The target is a Vibrio protein annotated as containing a type I secretion C-terminal target domain, and the sequence used may be just one domain of it. Its site consists of strands bearing tyrosines and aliphatic side chains, bordered by loops with several acidic residues. The starting binder was a 64-residue minibinder with two helices.

Target sequence: MTAVSTASNGDQAYSTPLDINLNVTLNSQDIDQSAESEDSYLIGSDAGITLAAGTGDDYILGGDGDDVLIGGLGSDILTGGAGSDIFKWTEDTVDNGAIDTITDFSVNEDTIDLKDVIADLNDPTAGIDDLLAHIQADYDASTENVSLNITTDANVQQTIVVENLGTSIDFNGLSSNEIVESLLNHGVIDNG

Starting binder: SEVRRELRETLVELLQEAKEGMLEAMEEAAEEGASEEVFEEIKKVFKDIIRSIFMFFIELDKKA

Folding the sequences together gives this model.
């Protein structure tokens, strides 16, 4: 419900809300905007924190700590910054047709965590074929981006674009399955 | 790093200044009896500015 006020000359004044949430911490405090529907800008500090956005197309910059970034519903831009960062999806945050983008994935430091939505990633007895049923990959040599197409246990189709990952791992000539196997072997996708 | 921390602090300052500018523009428009269309246009312009500032600093952070 939107509140309305009348201007002094009889015209109706505009009603809020403002469509921009700017949330910043310069200390160790986690940022939880998971209940927010507006596009949000979450900016962390040097401390390792969890940054969770809600619905809407959100923008997260983790900062220098070891952060956990949760984009929520909608198409989000995720930048971990320095440190060992975790980009995480849960059953509440996967969204059919949404495209989330990781702008700065650092191999050997960062991980993509899908274990809440693909149970076989937690199962040391699961075969590679079981994992490949959930994860398809496409490498674009012109951008060096890798696009992941995830089918969750609940049959939600999530796209994750990892920008410039080809600068760190050679994907040339690899099939979708070979790319996914490479991501698992390099620890890009957490299967542990 | 110290450079990345300084970039983030500058980003925060610029985003806060842009948001304050938007609020001031909306207050002035309200005092003049502006239509809802004018308020939506002010929001759109500042949303684009804020997004552009953020995306620019993301690129600087990668190079630092």
């Amino acid at each position: 419900m939107t509140a309305v006020s009348t201007a002094s000359n009889g015209d109706q004044a505009y009603s809020t809300p403002l469509d921009i949430n700017l949330n910043v911490t310069l200390n160790s405090q986690d940022i939880d905007q998971s209940a927010e529907s507006e596009d949000s800008y979450l900016i962390g500090s040097d401390a390792g924190i969890t940054l969770a956005a809600g619905t809407g197309d959100d923008y997260i910059l983790g900062g220098d700590g070891d952060d956990v970034l949760i984009g929520g519903l909608g198409s989000d831009i995720l930048t971990g910054g320095a440190g060992s960062d975790i980009f995480k999806w849960t059953e509440d945050t996967v969204d059919n047709g949404a495209i989330d983008t990781i702008t700065d994935f650092s191999v050997n430091e960062d991980t993509i965590d899908l274990k809440d939505v693909i149970a076989d990633l937690n199962d040391p007895t699961a075969g590679i074929d079981d994992l490949l049923a959930h994860i398809q990959a496409d490498y674009d040599a012109s951008t060096e981006n890798v696009s992941l197409n995830i089918t969750t246990d609940a049959n939600v189709q999530q796209t994750i674009v990892v920008e410039n990952l080809g600068t760190s791992i050679d994907f040339n000539g690899l099939s979708s399955n070979e790319i996914v196997e490479s991501l698992l072997n390099h620890g890009v996708i957490d299967n542990g | 790093s110290e450079v990345r921390r300084e970039l983030r602090e500058t980003l925060v300052e610029l985003l806060q200044e842009a948001k304050e500018g938007m609020l001031e523009a909306m207050e002035e428009a309200a005092e003049e009896g502006a239509s809802e269309e004018v308020f939506e246009e002010i929001k759109k312009v500042f949303k684009d500015i804020i997004r552009s500032i953020f995306m620019f600093f993301i690129e600087l952070d990668k190079k630092a």

Nothing was tested at the bench: all structures and effects on binding are a model's predictions. Each design changed binder residues in the parent, meaning the best design up to that point.

## Design 1: positions 50 and 54

With I50->L and F54->L, predicted binding was much weaker. In the parent, binder I50 lay against target I20 and Y41, while F54 spanned target Y41, I43, Y59 and L61. The model could not place the variant reliably. Leucine may have been too small to replace the aromatic ring, though neither change was tested alone. Both were discarded.

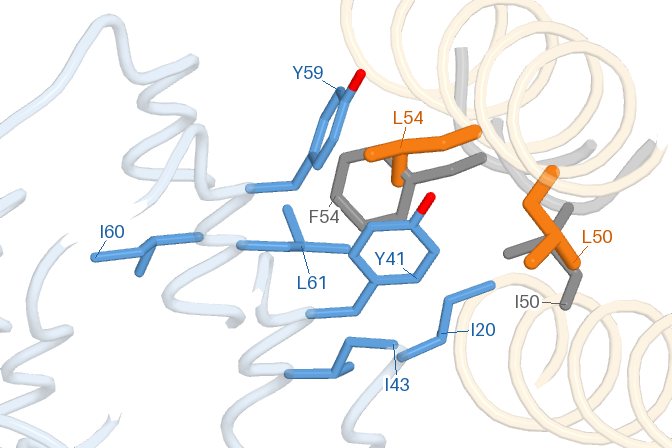
F54->L and I50->L near target I20, Y41, Y59 and L61, with old side chains gray, new ones orange and target residues blue. Dashes in these pictures mark polar contacts in a single prediction; a bond that most other predictions lack is treated as absent in the text.

## Design 2: positions 22 and 50

M22->Y and I50->R were predicted to strengthen binding. Binder position 22 gave up target L18 and only grazed I20. R50 kept the contact with target Y41, and binder K47 gained a salt bridge to target D39. Arginine can lay its long chain against a ring while bringing positive charge to an acidic surface, which may have helped. This design became the parent.

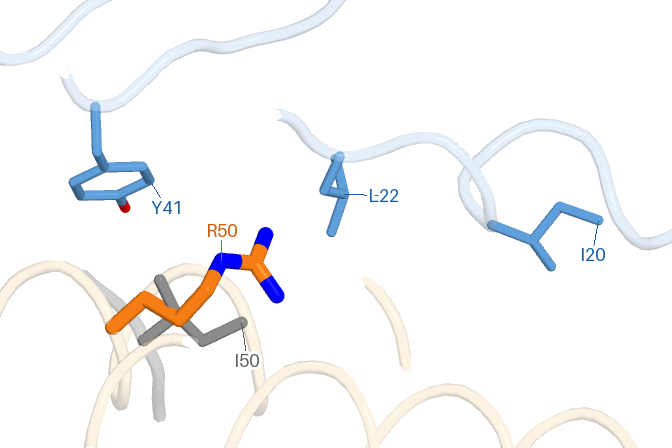
I50->R beside target I20, L22 and Y41.

## Design 3: positions 23 and 39

L23->I and F39->R made the binder more likely to bind, by the model. Neither position touched the target consistently before or after, so the contacts did not explain the gain. Both changes were carried forward.

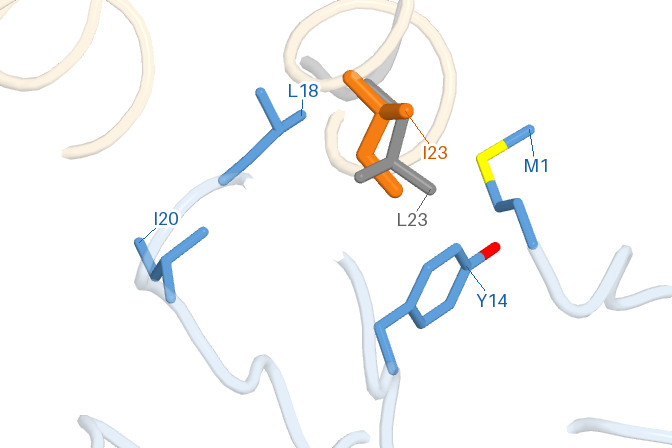
L23->I with target Y14, L18 and I20.

## Design 4: positions 5, 16 and 61

Together, R5->E, Q16->N and D61->I were expected to enhance affinity. The shorter binder N16 still rested on target V24, and I61 only brushed target L61. Binder E5 sat near target D46, a normally unfavorable pairing of like charges. Removing the acid at 61 may have compensated, but the contacts offered no clear reason. All three changes were kept.

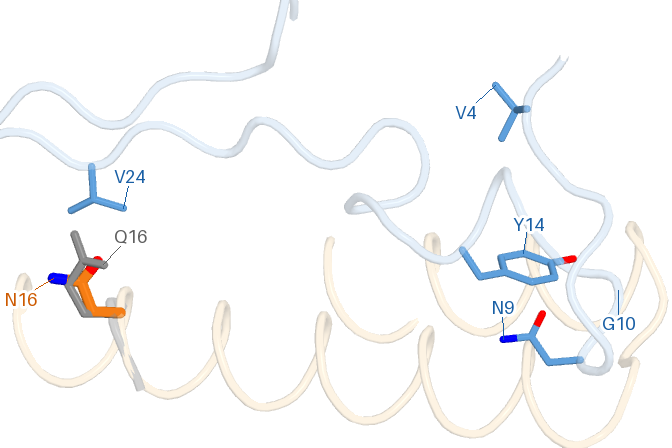
Q16->N with target V24 and Y14.

## Design 5: positions 4 and 15

R4->A and L15->M were predicted to impair binding. Binder R4 had formed a salt bridge with target D64, which the short, uncharged alanine could not make. M15 retained leucine's contacts with target V24 and Y41, but the binder shifted. The lost charge pair was a plausible cause, and the parent stayed.

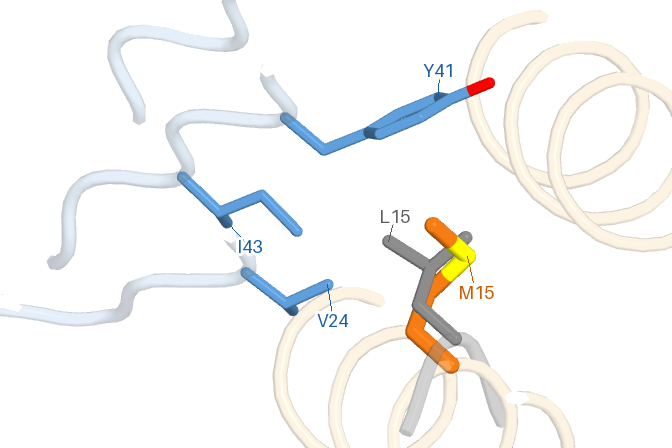
L15->M among target V24, Y41 and I43.

## Design 6: positions 15, 51 and 55

Predicted binding was weaker after L15->I, R51->Y and M55->L. Binder I15 still met target V24 and Y41, and Y51 added target I77 to arginine's contact with Y59. Position 55 lost its faint touch on target I77, and the binder moved. Branching close to the backbone at 15 or losing positive charge at 51 could have been responsible. None was retained.

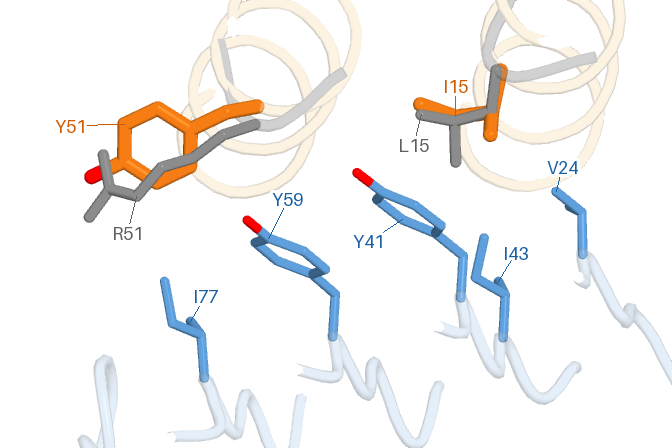
L15->I and R51->Y with target V24, Y41, Y59 and I77.

## Design 7: positions 4, 54 and 58

R4->Y, F54->L and I58->V were expected to reduce affinity sharply, and no dependable complex emerged. The changes removed the charge that paired with target D64, the ring covering target Y41, Y59 and L61, and some of the bulk against target T79 and T103. As in design 1, leucine at 54 coincided with an unresolved placement, suggesting that the ring mattered. The parent remained.

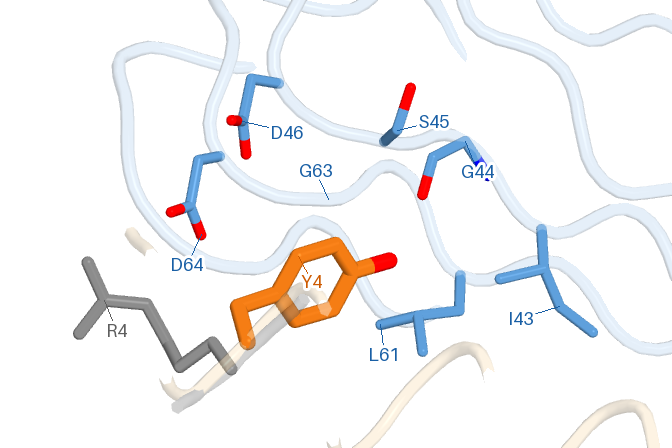
R4->Y near target D46, G63 and D64, with the variant laid onto the parent's pose.

## Design 8: positions 11, 15 and 51

With L11->W, L15->T and R51->Y, the binder was far less likely to bind, by the model, which found no convincing arrangement. In the parent, L11 had touched target I43, L15 target V24 and Y41, and R51 target Y59. Tryptophan may have crowded the first spot, while small, polar threonine may have underfilled the second. The design was dropped.

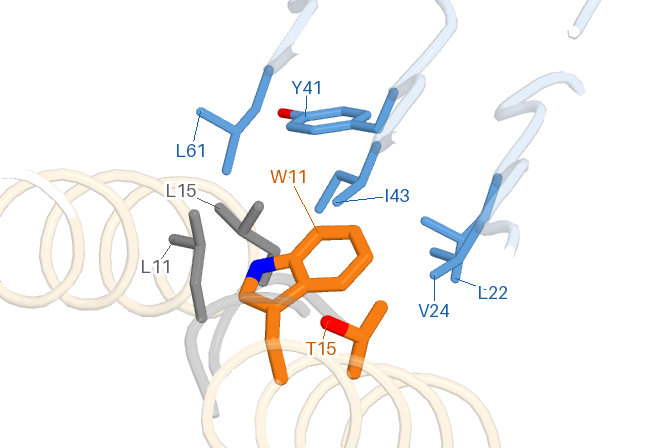
L11->W and L15->T facing target V24, Y41 and I43.

## Design 9: positions 5, 39 and 58

E5->Q, R39->F and I58->V were predicted to weaken binding. Binder Q5 removed the like-charge pairing with target D46 and touched target S45, and F39 reached target T16. However, V58, one carbon shorter than isoleucine, kept target T79 but lost T103. That loss, or undoing R39 from design 3, may have outweighed the new contacts. The parent was kept.

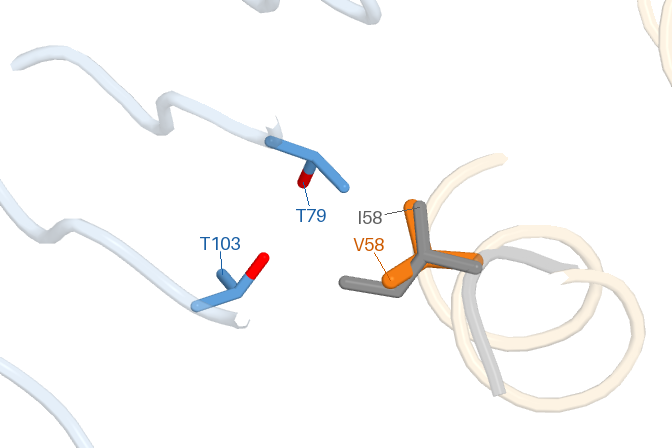
I58->V beside target T79 and T103.

## Design 10: positions 1, 4 and 9

Predicted binding became much weaker with S1->I, R4->I and E9->D. Target D64 lost both its hydrogen bond to the backbone of binder position 1 and its salt bridge to R4. Binder D9 no longer grazed target L26, and R8 lost its hold on target G44, L61 and G63. Hydrophobic side chains probably suited this acidic loop poorly, loosening the neighboring contacts too. The changes were rejected.

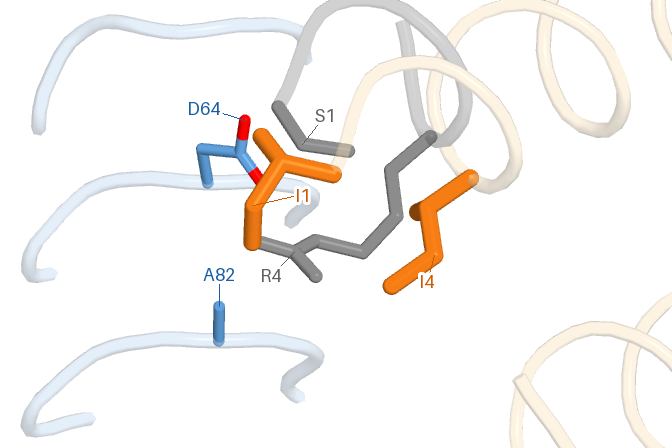
R4->I and S1->I near target D64 and A82.

## Design 11: positions 19, 56 and 58

K19->P, F56->Y and I58->L left predicted binding essentially unchanged. Binder P19 still touched target L22 but could not make lysine's hydrogen bond to its backbone. L58 traded target T103 for L61 while keeping T79, and position 56 stayed out of contact. Elsewhere, binder N16 gained a hydrogen bond to the backbone of target V24, and V12 reached target T25. Gains and losses may have cancelled, and the parent stood.

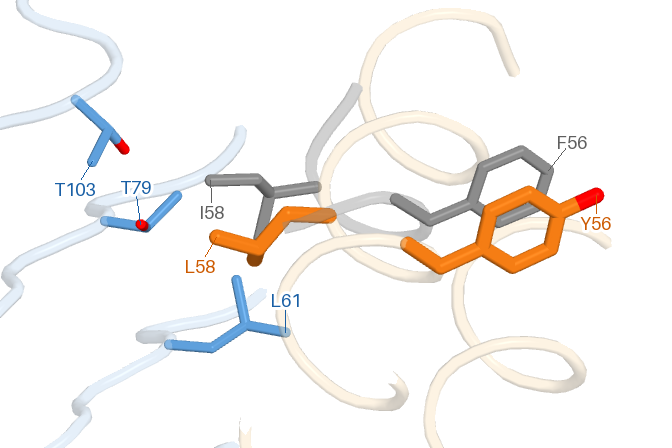
I58->L and F56->Y with target L61, T79 and T103.

## Design 12: positions 5, 9 and 58

E5->D, E9->K and I58->F were predicted to impair binding severely, leaving no trustworthy pose. The parent's E5 had sat near target D46, and its E9 had skimmed target L26. Phenylalanine may have been too bulky for the space I58 filled against target T79 and T103, although the other changes could have contributed. None was carried forward.

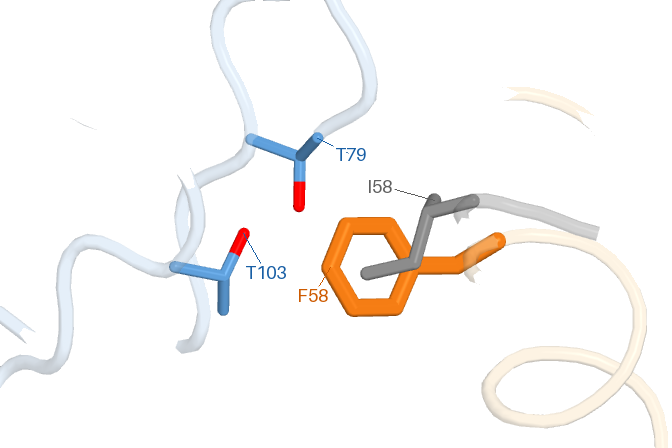
I58->F next to target T79 and T103.

## Design 13: positions 19, 56 and 57

Predicted binding was stronger with K19->T, F56->Y and F57->Y. Binder T19 stayed against target L22 without lysine's backbone hydrogen bond, and neither tyrosine made lasting contact. Binder E5 gained a hydrogen bond to target S45. The N16 and V12 gains of design 11 reappeared, suggesting that a shorter residue at 19 let the first helix settle against the target. Threonine may have allowed this without proline's strain on a helix. This design became the parent.

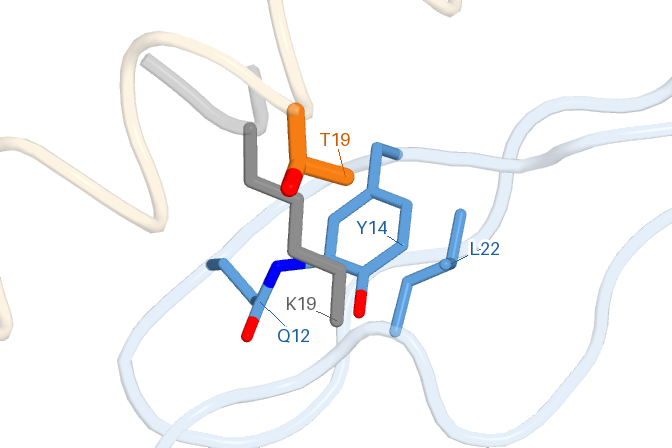
K19->T with target Y14 and L22.

## Design 14: positions 12, 26 and 47

The combination of V12->F, M26->A and K47->N was expected to reduce affinity. Binder V12 had nestled among target V24, T25, L26 and I43, whereas F12 lost I43. Binder A26 met target L18, and N47 gave up lysine's glancing contacts with acidic target E38 and D39. The binder shifted, and E5 lost target S45, perhaps because the ring at 12 displaced the helix. The parent was retained.

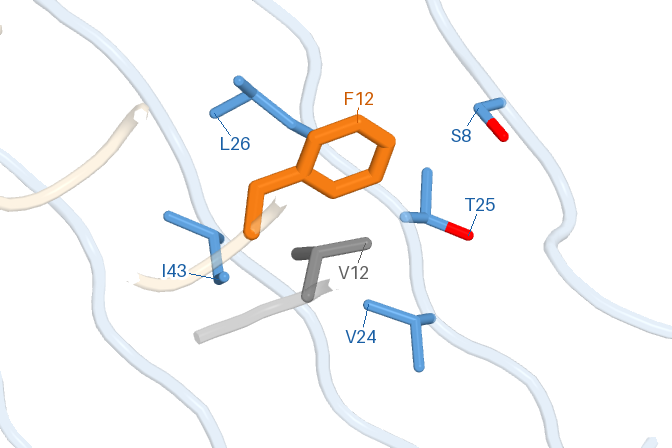
V12->F among target V24, T25, L26 and I43.

## Design 15: positions 9, 22 and 50

E9->V, Y22->N and R50->I were predicted to weaken binding. Binder V9 lost target L26, and the shorter N22 met target L18 instead of hydrogen-bonding to D19. I50 touched target I20 and Y41 but could not reproduce arginine's hydrogen bond to the backbone of target L22. The binder shifted, and losing both polar links was a plausible cause. These changes were discarded.

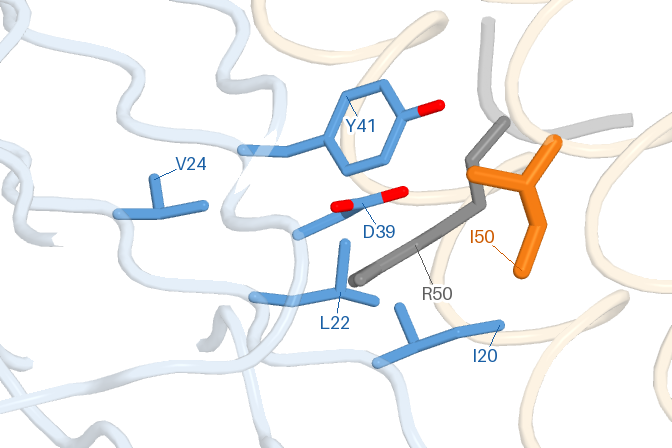
R50->I near target I20, L22 and Y41.

## What the predictions favor

Design 13 was the best overall, with a confidently modelled interface and much stronger predicted binding than the start. It carried R5->E, Q16->N, K19->T, M22->Y, L23->I, F39->R, I50->R, F56->Y, F57->Y and D61->I.

Final binder: SEVREELRETLVELLNEATEGYIEAMEEAAEEGASEEVREEIKKVFKDIRRSIFMYYIELIKKA

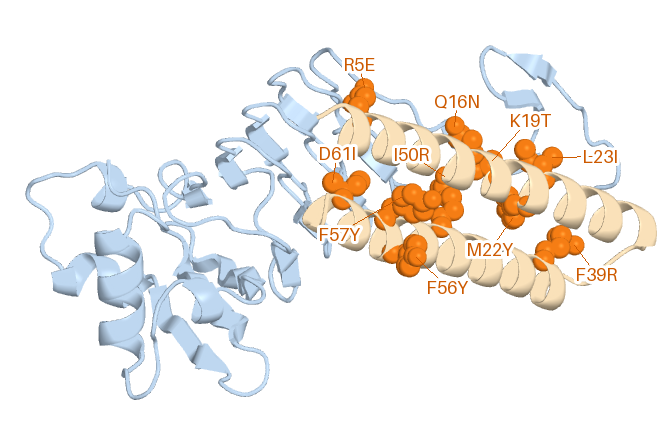
The final complex, with the target pale blue, the binder pale orange and side chains that differ from the start as orange spheres.

Because changes always came in groups, preferences at single positions remain inferences. The predictions favor a hydrophobic center, with aromatic binder F54 across target Y41, Y59, I60 and L61. Around it they favor modest aliphatic side chains: V12 against target V24 and I43, L15 against target V24 and Y41, and I58, or possibly leucine, against target T79.

At the rim, they favor positive charge and hydrogen bonding. Binder R4 and R8 paired with target D64, and K43 with target D19 and E38. Binder N16, R50 and K62 bonded to the backbone of target V24, L22 and T103, respectively, while Y22 bonded to target D19 and R51 to target Y59. A small residue at binder position 19 appeared to suit target L22.

The predictions argue against shrinking F54, replacing L15, removing the arginines at 4, 50 or 51, or putting large rings at binder positions 11, 12 or 58.